Designing a minibinder against a Methanobrevibacter single-stranded DNA-binding protein

Our target was a single-stranded DNA-binding protein from Methanobrevibacter sp., possibly just one domain of it. The site was a surface of strands and loops, with nonpolar patches lying beside charged side chains.

The target sequence was: MGNINNIVLEGNLTAAAILSRWTDGTPYCRFTIANNESYKNQDGQWQDITSFIDCQVKGAYAEAMAKHLLKGRHVTVTGRIKQNRWTDDQQQKHSAIYIKVNEISLAPGSFTPKTETPDAGPVTGPEPTENFDDLDAGIPF

The starting binder, a helical protein of 83 residues, was: SRLFDALLRMYQYAGAVGGELPGVQERMQKVANLEPTDRAGFRAAAKELADDMYDAMKADPKIKPKDLAQMKVLYKAFYKEYQ

Structure prediction before any mutation:
Amino acid sequence: MGNINNIVLEGNLTAAAILSRWTDGTPYCRFTIANNESYKNQDGQWQDITSFIDCQVKGAYAEAMAKHLLKGRHVTVTGRIKQNRWTDDQQQKHSAIYIKVNEISLAPGSFTPKTETPDAGPVTGPEPTENFDDLDAGIPF
Amino acid sequence: SRLFDALLRMYQYAGAVGGELPGVQERMQKVANLEPTDRAGFRAAAKELADDMYDAMKADPKIKPKDLAQMKVLYKAFYKEYQ
Repeated sequence: MGNINNIVLEGNLTAAAILSRWTDGTPYCRFTIANNESYKNQDGQWQDITSFIDCQVKGAYAEAMAKHLLKGRHVTVTGRIKQNRWTDDQQQKHSAIYIKVNEISLAPGSFTPKTETPDAGPVTGPEPTENFDDLDAGIPF
Repeated sequence: SRLFDALLRMYQYAGAVGGELPGVQERMQKVANLEPTDRAGFRAAAKELADDMYDAMKADPKIKPKDLAQMKVLYKAFYKEYQ
């Protein structure tokens, strides 16, 4: 029995998902969604903020969905937040979060022609070297 | 593999900032398909694609210097794994 961990997030894919396989043949996909929010600042001006959120889906579902996960595709994902942690060659500890996707809901035929870039980059570096013993075994980052 | 993950980071970032080169998705998929079956072919294709992605972004006048600098960080990380 564990704590509640559930997330629903809507956004558009930054690039088409790439279907990969582990050595045992299990398919998986990693993709990033751009989640946009608008808010009114203290001066009354509308501002946009975009967050780039890493997602991972595995198994037969990943294989079935990969052909639909195209650049710009509008999706809603459900799943749970997962954390990878690792120590780099300089003995510095790192962590990254991602959504381990349970379900993907696709918007019918829509395409967002442009995603505005965030002030900060969406990714930082190569895959983590540390891997948790996770029953759902995540894609190495 | 760690090499493919580094390549994937470049691909995702190029997509996020609008710096993609034409046909990059197909090339990424071909590299992914080579990884479990042809190690030497995988490495050669990954290197060629990483180089082409960086060169395309560097040549694109619409890419902000800040975004190119971040791509350079990812490109260096790719080569660290390639060696």

At the outset, the binder's first helix made most of the contacts. Its D5 and R9 formed salt bridges with target R30 and D54 respectively, while its L8 and Y11 lay against target I18. Just beyond that helix, binder E20 paired with target K71.

Each round made replacements in the baseline, the best design up to that point. All the structures and binding effects here were predicted by computation, and none was measured.

1. We began with R9W and A32L, and the predicted effect was strongly negative. Binder R9 had paired with target D54 and touched F141, while A32, on helix 2, had grazed target I18, L19 and S20. The variant could not be placed reliably, so lost charge and added bulk were only plausible causes.

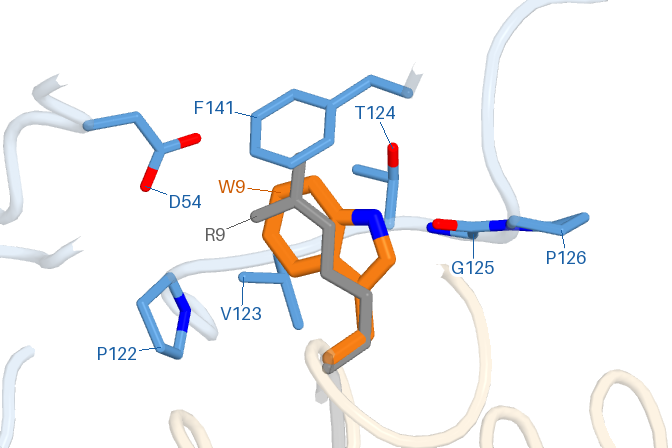
R9W is overlaid on the earlier pose, with the old side chain gray, the new one orange, and target residues including D54 and F141 blue. Throughout, dashed lines are the polar contacts of just the one model drawn; the text counts only contacts that most of the models share.

2. With L8M and Q12I, both on helix 1, the modelled interaction got much weaker. L8 had rested against target I18 and R30, and Q12 had sat lightly beside a patch including target T14 and T32. No dependable arrangement emerged to show which replacement mattered.

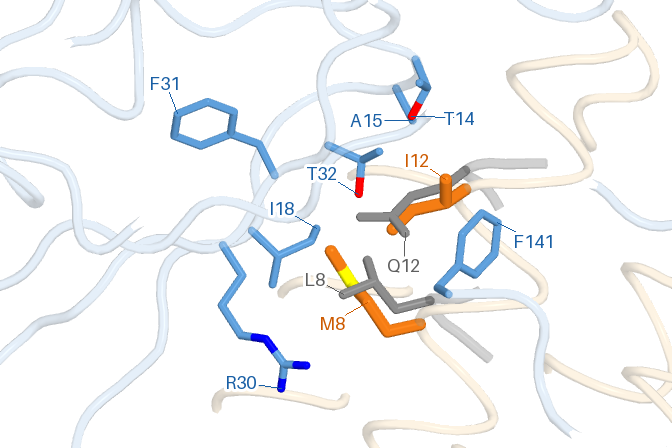
Q12I and L8M are shown with target T14, I18, R30 and T32.

3. Next came R9Y and K66R, whose predicted effect was negative. Tyrosine hydrogen-bonded to target R30 but, being neutral, could not keep the salt bridge to D54. On helix 4, position 66 traded target D119 for a glancing contact with T129. The binder shifted, and its G15 backbone lost a hydrogen bond to target K71.

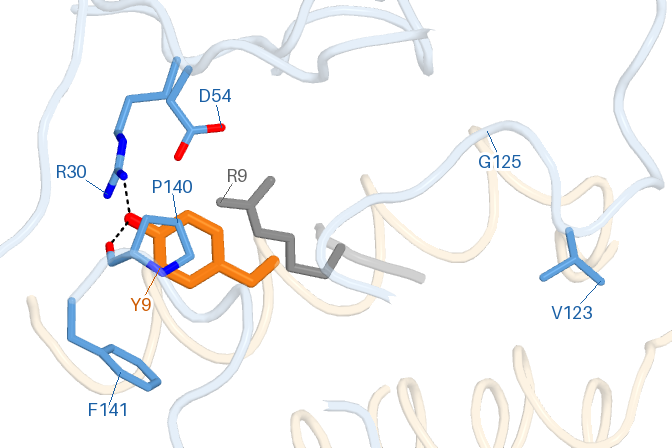
R9Y is shown with target R30, D54 and F141.

4. Q12Y with A77Y made the modelled interaction weaker. Y12 turned light contacts into packing and hydrogen bonds to the backbone of target R30 and F31, and Y77, on helix 4, newly reached target I139. Accommodating the rings may have carried a cost, since the binder moved and its G15 let go of target K71.

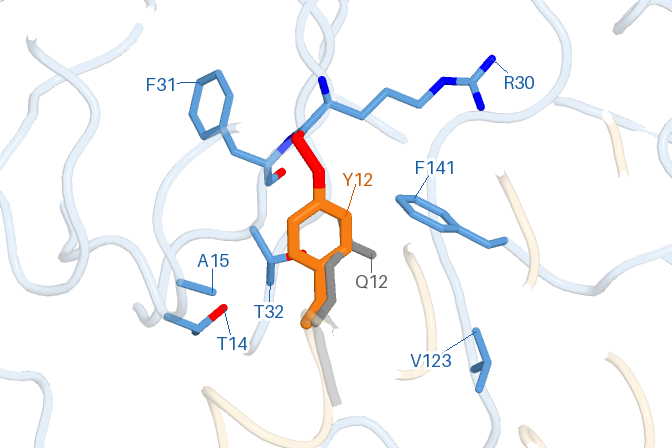
Q12Y appears beside target R30, F31 and F141.

5. For Q25H and Q70R, the predicted effect was positive, and both entered the baseline. On helix 2, H25 kept glutamine's contact with target A16 and added a hydrogen bond to the backbone of A17. On helix 4, position 70 lost its faint contacts with target V123 and T124. As the binder resettled, its F4 met target I18 and R30, and its Q29 leaned on target L19. The added bond and packing probably helped, though neither replacement was tested alone.

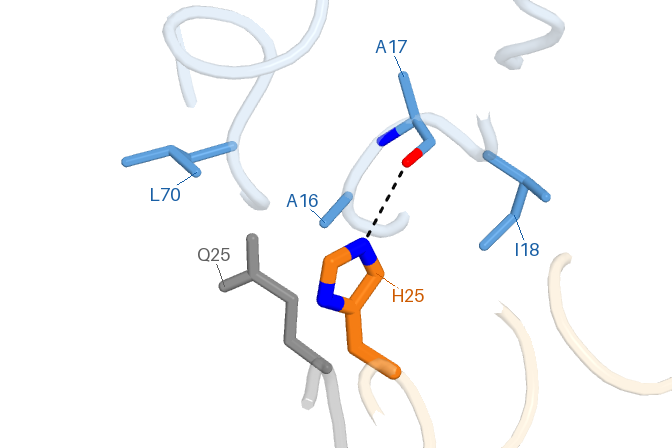
Q25H is shown with target A16, A17 and I18.

6. R9A and G15P left the modelled interaction much weaker than in that new baseline. Alanine gave up the salt bridge to target D54. Proline touched target T14, but glycine's backbone hydrogen bond to K71 disappeared, as did binder E20's salt bridge to K71 and binder A16's contact with T14. Proline may also have strained helix 1.

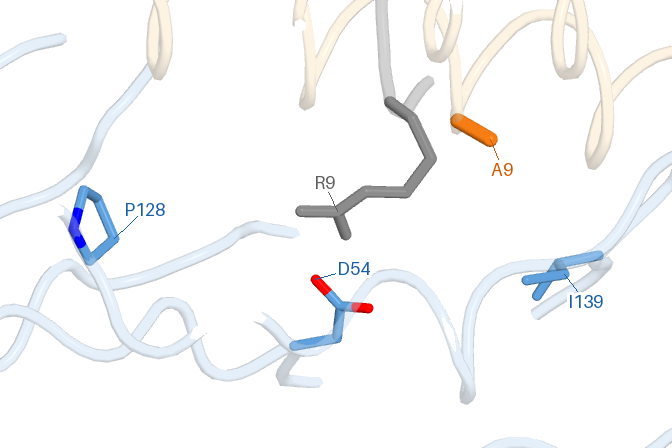
R9A appears with target D54, P128 and I139.

7. This round paired R9W with Q12N, for a strongly negative predicted effect. In the baseline, R9 bridged to target D54, and Q12 lay against target T32 and hydrogen-bonded to it. Tryptophan lacked the charge and asparagine may have lacked the reach, but the variant's placement was too uncertain to tell.

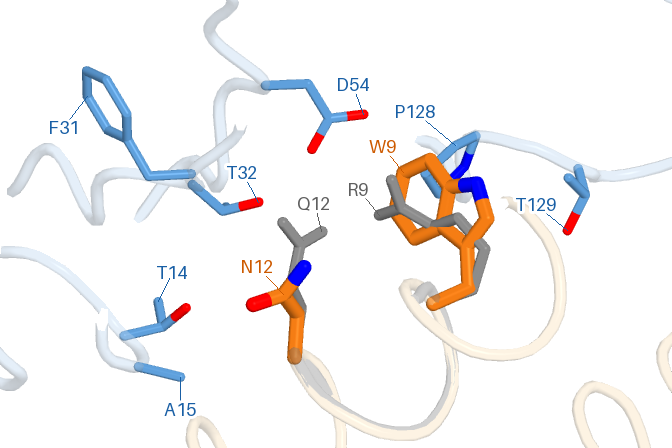
R9W and Q12N are overlaid on the earlier pose, near target T14, T32 and D54.

8. After K72E and V73I, the modelled interaction was essentially unchanged, and the baseline stood. Neither helix 4 position held a consistent target contact before or after, which may explain why even a charge reversal was tolerated.

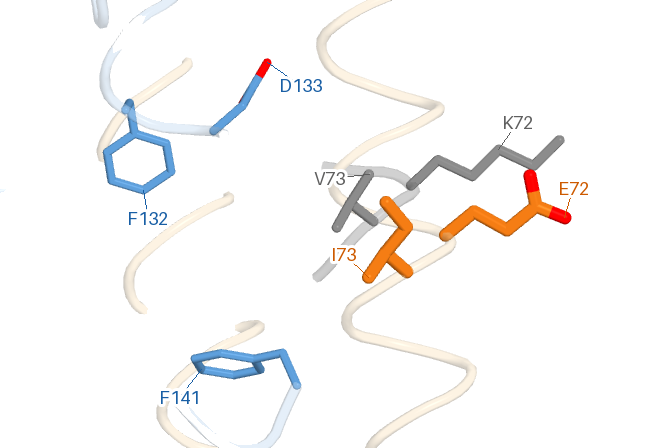
V73I and K72E are shown with target F132, D133 and F141.

9. L74W and A77F, also on helix 4, had a negative predicted effect. Neither original residue had engaged the target steadily, and of the new ones only W74 did, at E127. The cost seemed to lie elsewhere: the binder moved, breaking the bonds from its G15 and E20 to target K71 and from its K80 to target D88.

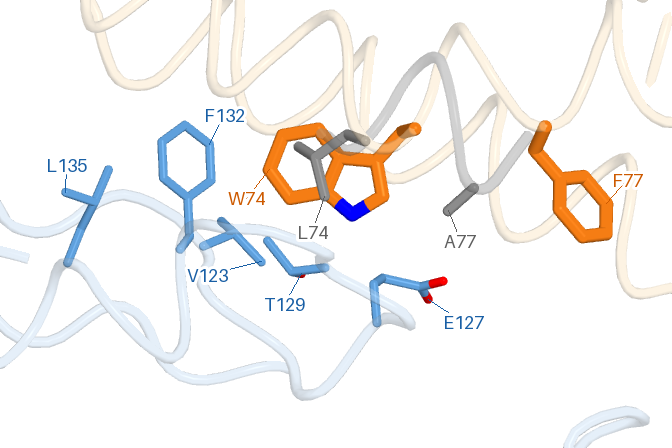
L74W and A77F appear with target E127, F132 and L135.

10. The replacements A32N and K80L weakened the modelled interaction. Where alanine had only brushed the target, N32 hydrogen-bonded to S20 and the backbone of L19. Leucine, however, gave up lysine's salt bridge to target D88 and hydrogen bond to Q90, and binder Q29 moved its packing from target L19 to I18. Those losses may have outweighed the gains.

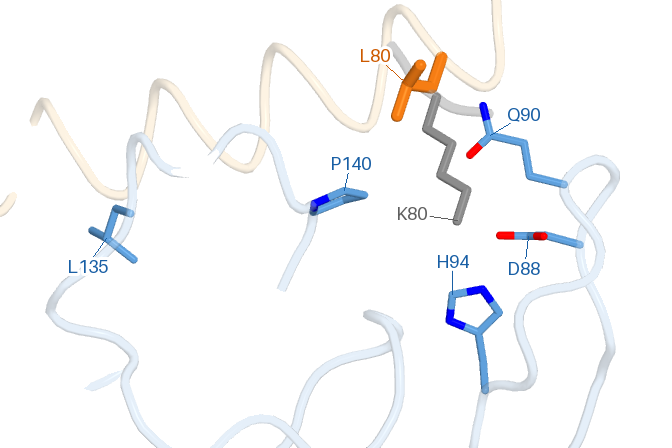
K80L is shown with target D88 and Q90.

11. With L8A and Y79F, the predicted effect was negative. Leucine had covered target I18 and R30, whereas alanine scarcely reached R30, and binder G15 lost its bond to target K71. Position 79, on helix 4, had no lasting contact either way, making the lost packing at position 8 the likelier cause.

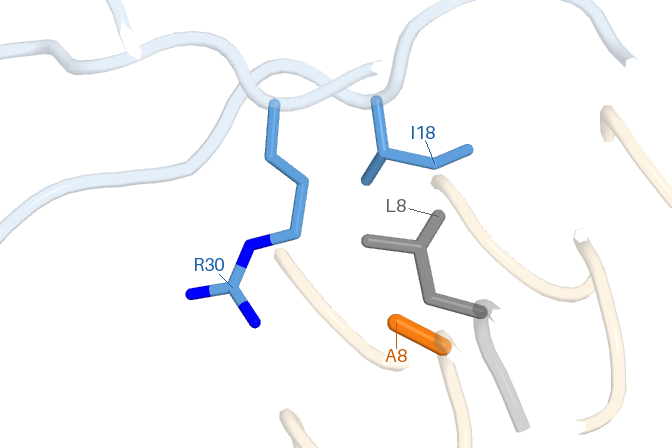
L8A appears beside target I18 and R30.

12. Then came Y11G and M28W, and the modelled interaction became far weaker. Y11 had lain against target A15 and I18 and hydrogen-bonded to the backbone of target A16, while M28 met I18 from helix 2. No trustworthy pose resulted. Glycine probably left a gap and loosened the helix, and tryptophan may have fitted poorly.

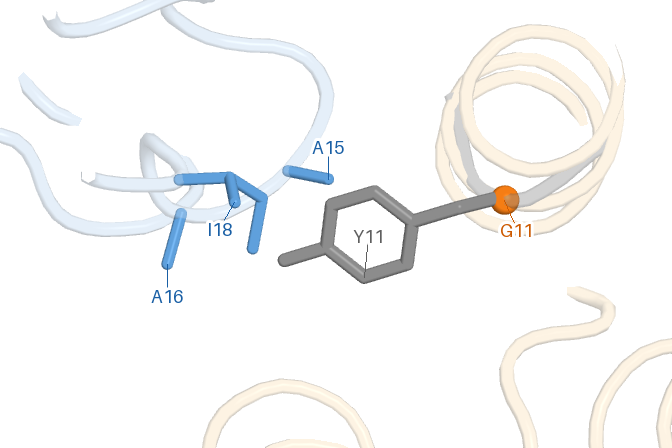
Y11G is overlaid on the earlier pose, with target A15, A16 and I18.

13. K72E with L74M made the modelled interaction stronger, and both were carried into the baseline. E72 remained without a steady partner, but in the adjusted pose M74 reached target I139, where leucine had made no stable contact. A flexible nonpolar chain could suit that isoleucine. Since K72E had been part of the neutral pair in round 8, methionine seemed the likelier contributor, though it was not isolated.

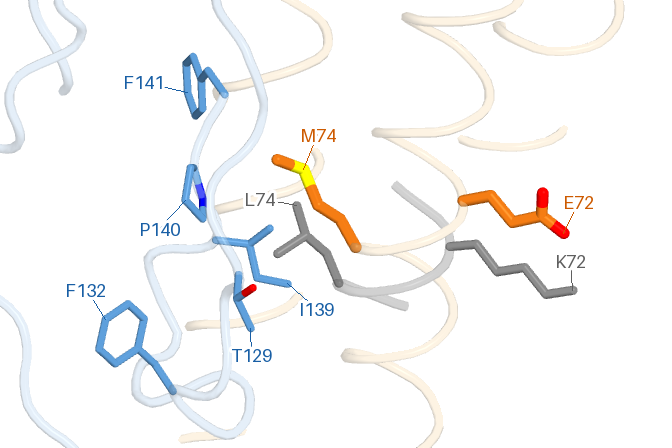
L74M and K72E are shown with target I139, P140 and F141.

14. The predicted effect of Y11H and M28R was strongly negative. Both original side chains had rested on target I18, and the variant found no reliable placement. Presumably a smaller, more polar ring and a positive charge were poor company for that nonpolar patch.

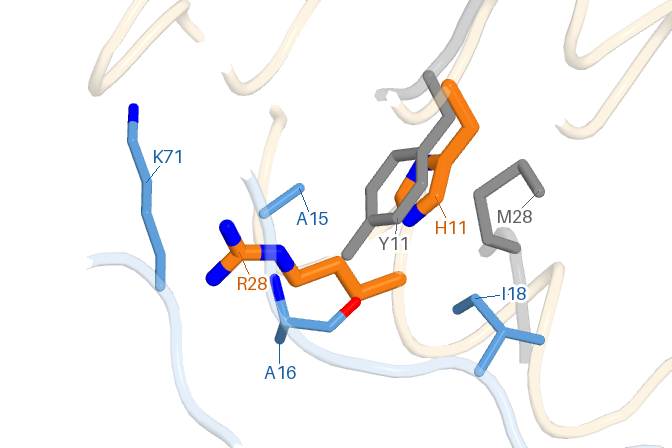
Y11H and M28R are overlaid on the earlier pose, near target A15, A16 and I18.

15. Combining R9W with R70I made the modelled interaction much weaker. By now R9 bridged to target D54, touched G138 and F141, and hydrogen-bonded to the backbone of I139. Binder R70 lay against target F141 and bonded to the backbone of P140. Tryptophan merely grazed D54 and isoleucine held no steady contact, so both arginines' holds on the target's C-terminal tail were gone.

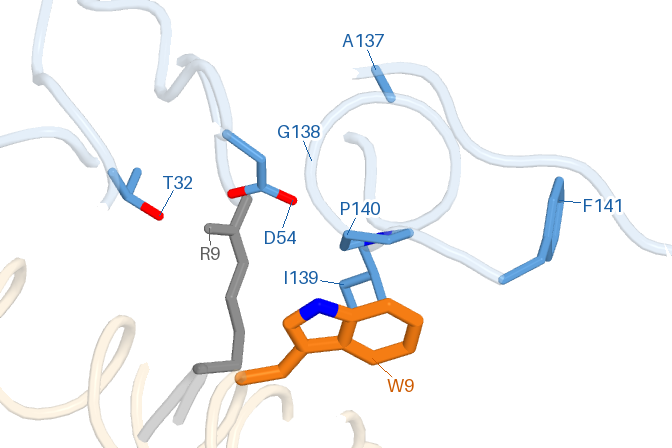
R9W is shown with target D54, G138, I139 and F141.

16. R2H and R70Y gave a negative predicted effect. Near the start of helix 1, histidine lost arginine's contact with target W86. Y70 still touched target F141 but lacked the hydrogen bond to the P140 backbone. Arginine's long reach may have mattered in either place.

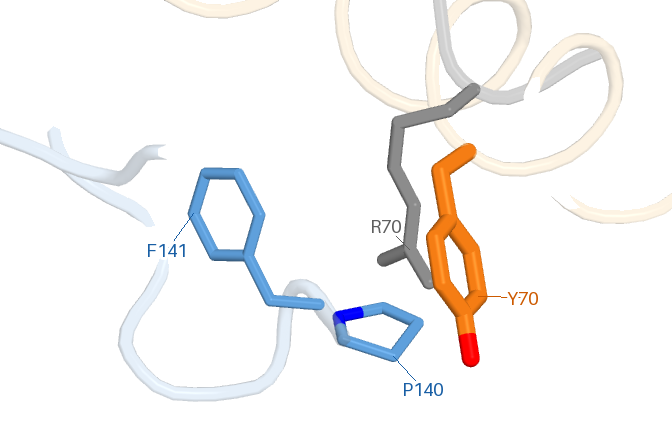
R70Y appears beside target P140 and F141.

17. With Y11W and M74I, the modelled interaction got weaker. The local contacts did not explain it: tryptophan kept tyrosine's packing and its bond to the target A16 backbone, and isoleucine still met target I139. The cause may have been a shift that separated binder F4 from target R30 and binder E20 from target K71.

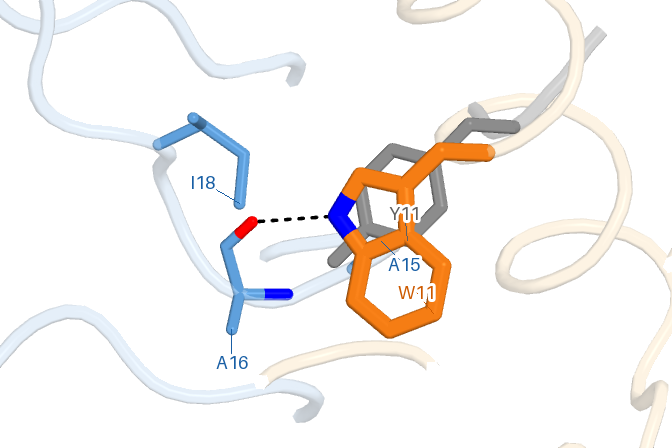
Y11W is shown with target A15, A16 and I18.

18. For R9Y and Y13L, the predicted effect was strongly negative. On helix 1, L13 preserved the contact with target F141. Y9, though, only skimmed target D54 and lost arginine's contacts with the tail, which again pointed toward position 9.

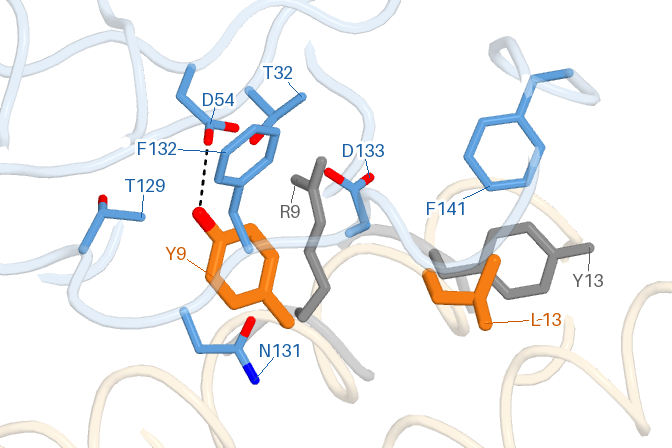
R9Y and Y13L appear with target T32, D54 and F141.

The best design overall was therefore the baseline from round 13, carrying Q25H, Q70R, K72E and L74M. Its modelled interaction was much stronger than that of the starting binder, and its interface was predicted with confidence.

Its sequence was: SRLFDALLRMYQYAGAVGGELPGVHERMQKVANLEPTDRAGFRAAAKELADDMYDAMKADPKIKPKDLARMEVMYKAFYKEYQ

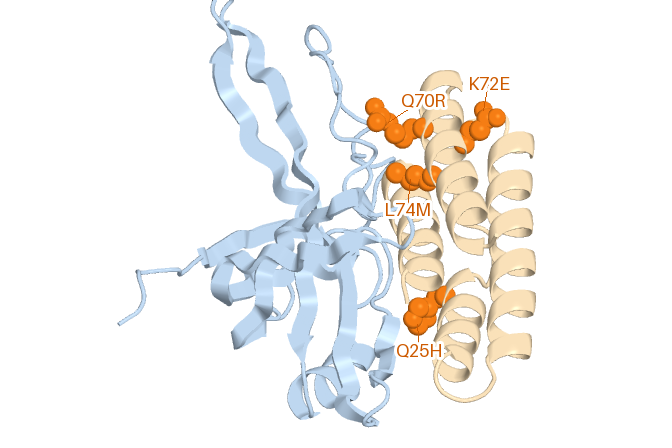
The whole final complex is shown with the target pale blue, the binder pale orange, and the side chains that differ from the start as orange spheres.

So what did this target want from a binder? Replacements always came in pairs, so the lessons for single positions remained inferences. Most consistently, the predictions favored arginine at binder position 9, long and positively charged, reaching target D54 and the tail. Every variant with tryptophan, tyrosine or alanine there fared worse. The favored design also kept acidic D5 and E20 opposite target R30 and K71, and a glutamine at position 12 to hydrogen-bond with target T32.

Around target I18, the predictions favored nonpolar cover from binder F4, L8, Y11 and M28, with Y11, H25 and Q29 hydrogen-bonding to the neighboring target backbone. At the tail, they favored arginine at binder position 70 for target P140 and F141, and methionine at position 74 for target I139.

The things to avoid, by these predictions, were removing the charge at position 9, shrinking or charging the side chains over target I18, putting proline at position 15, and adding bulky rings to helix 4. New contacts were not enough in themselves, as several variants gained some while losing their links to target K71, and their modelled interactions came out weaker.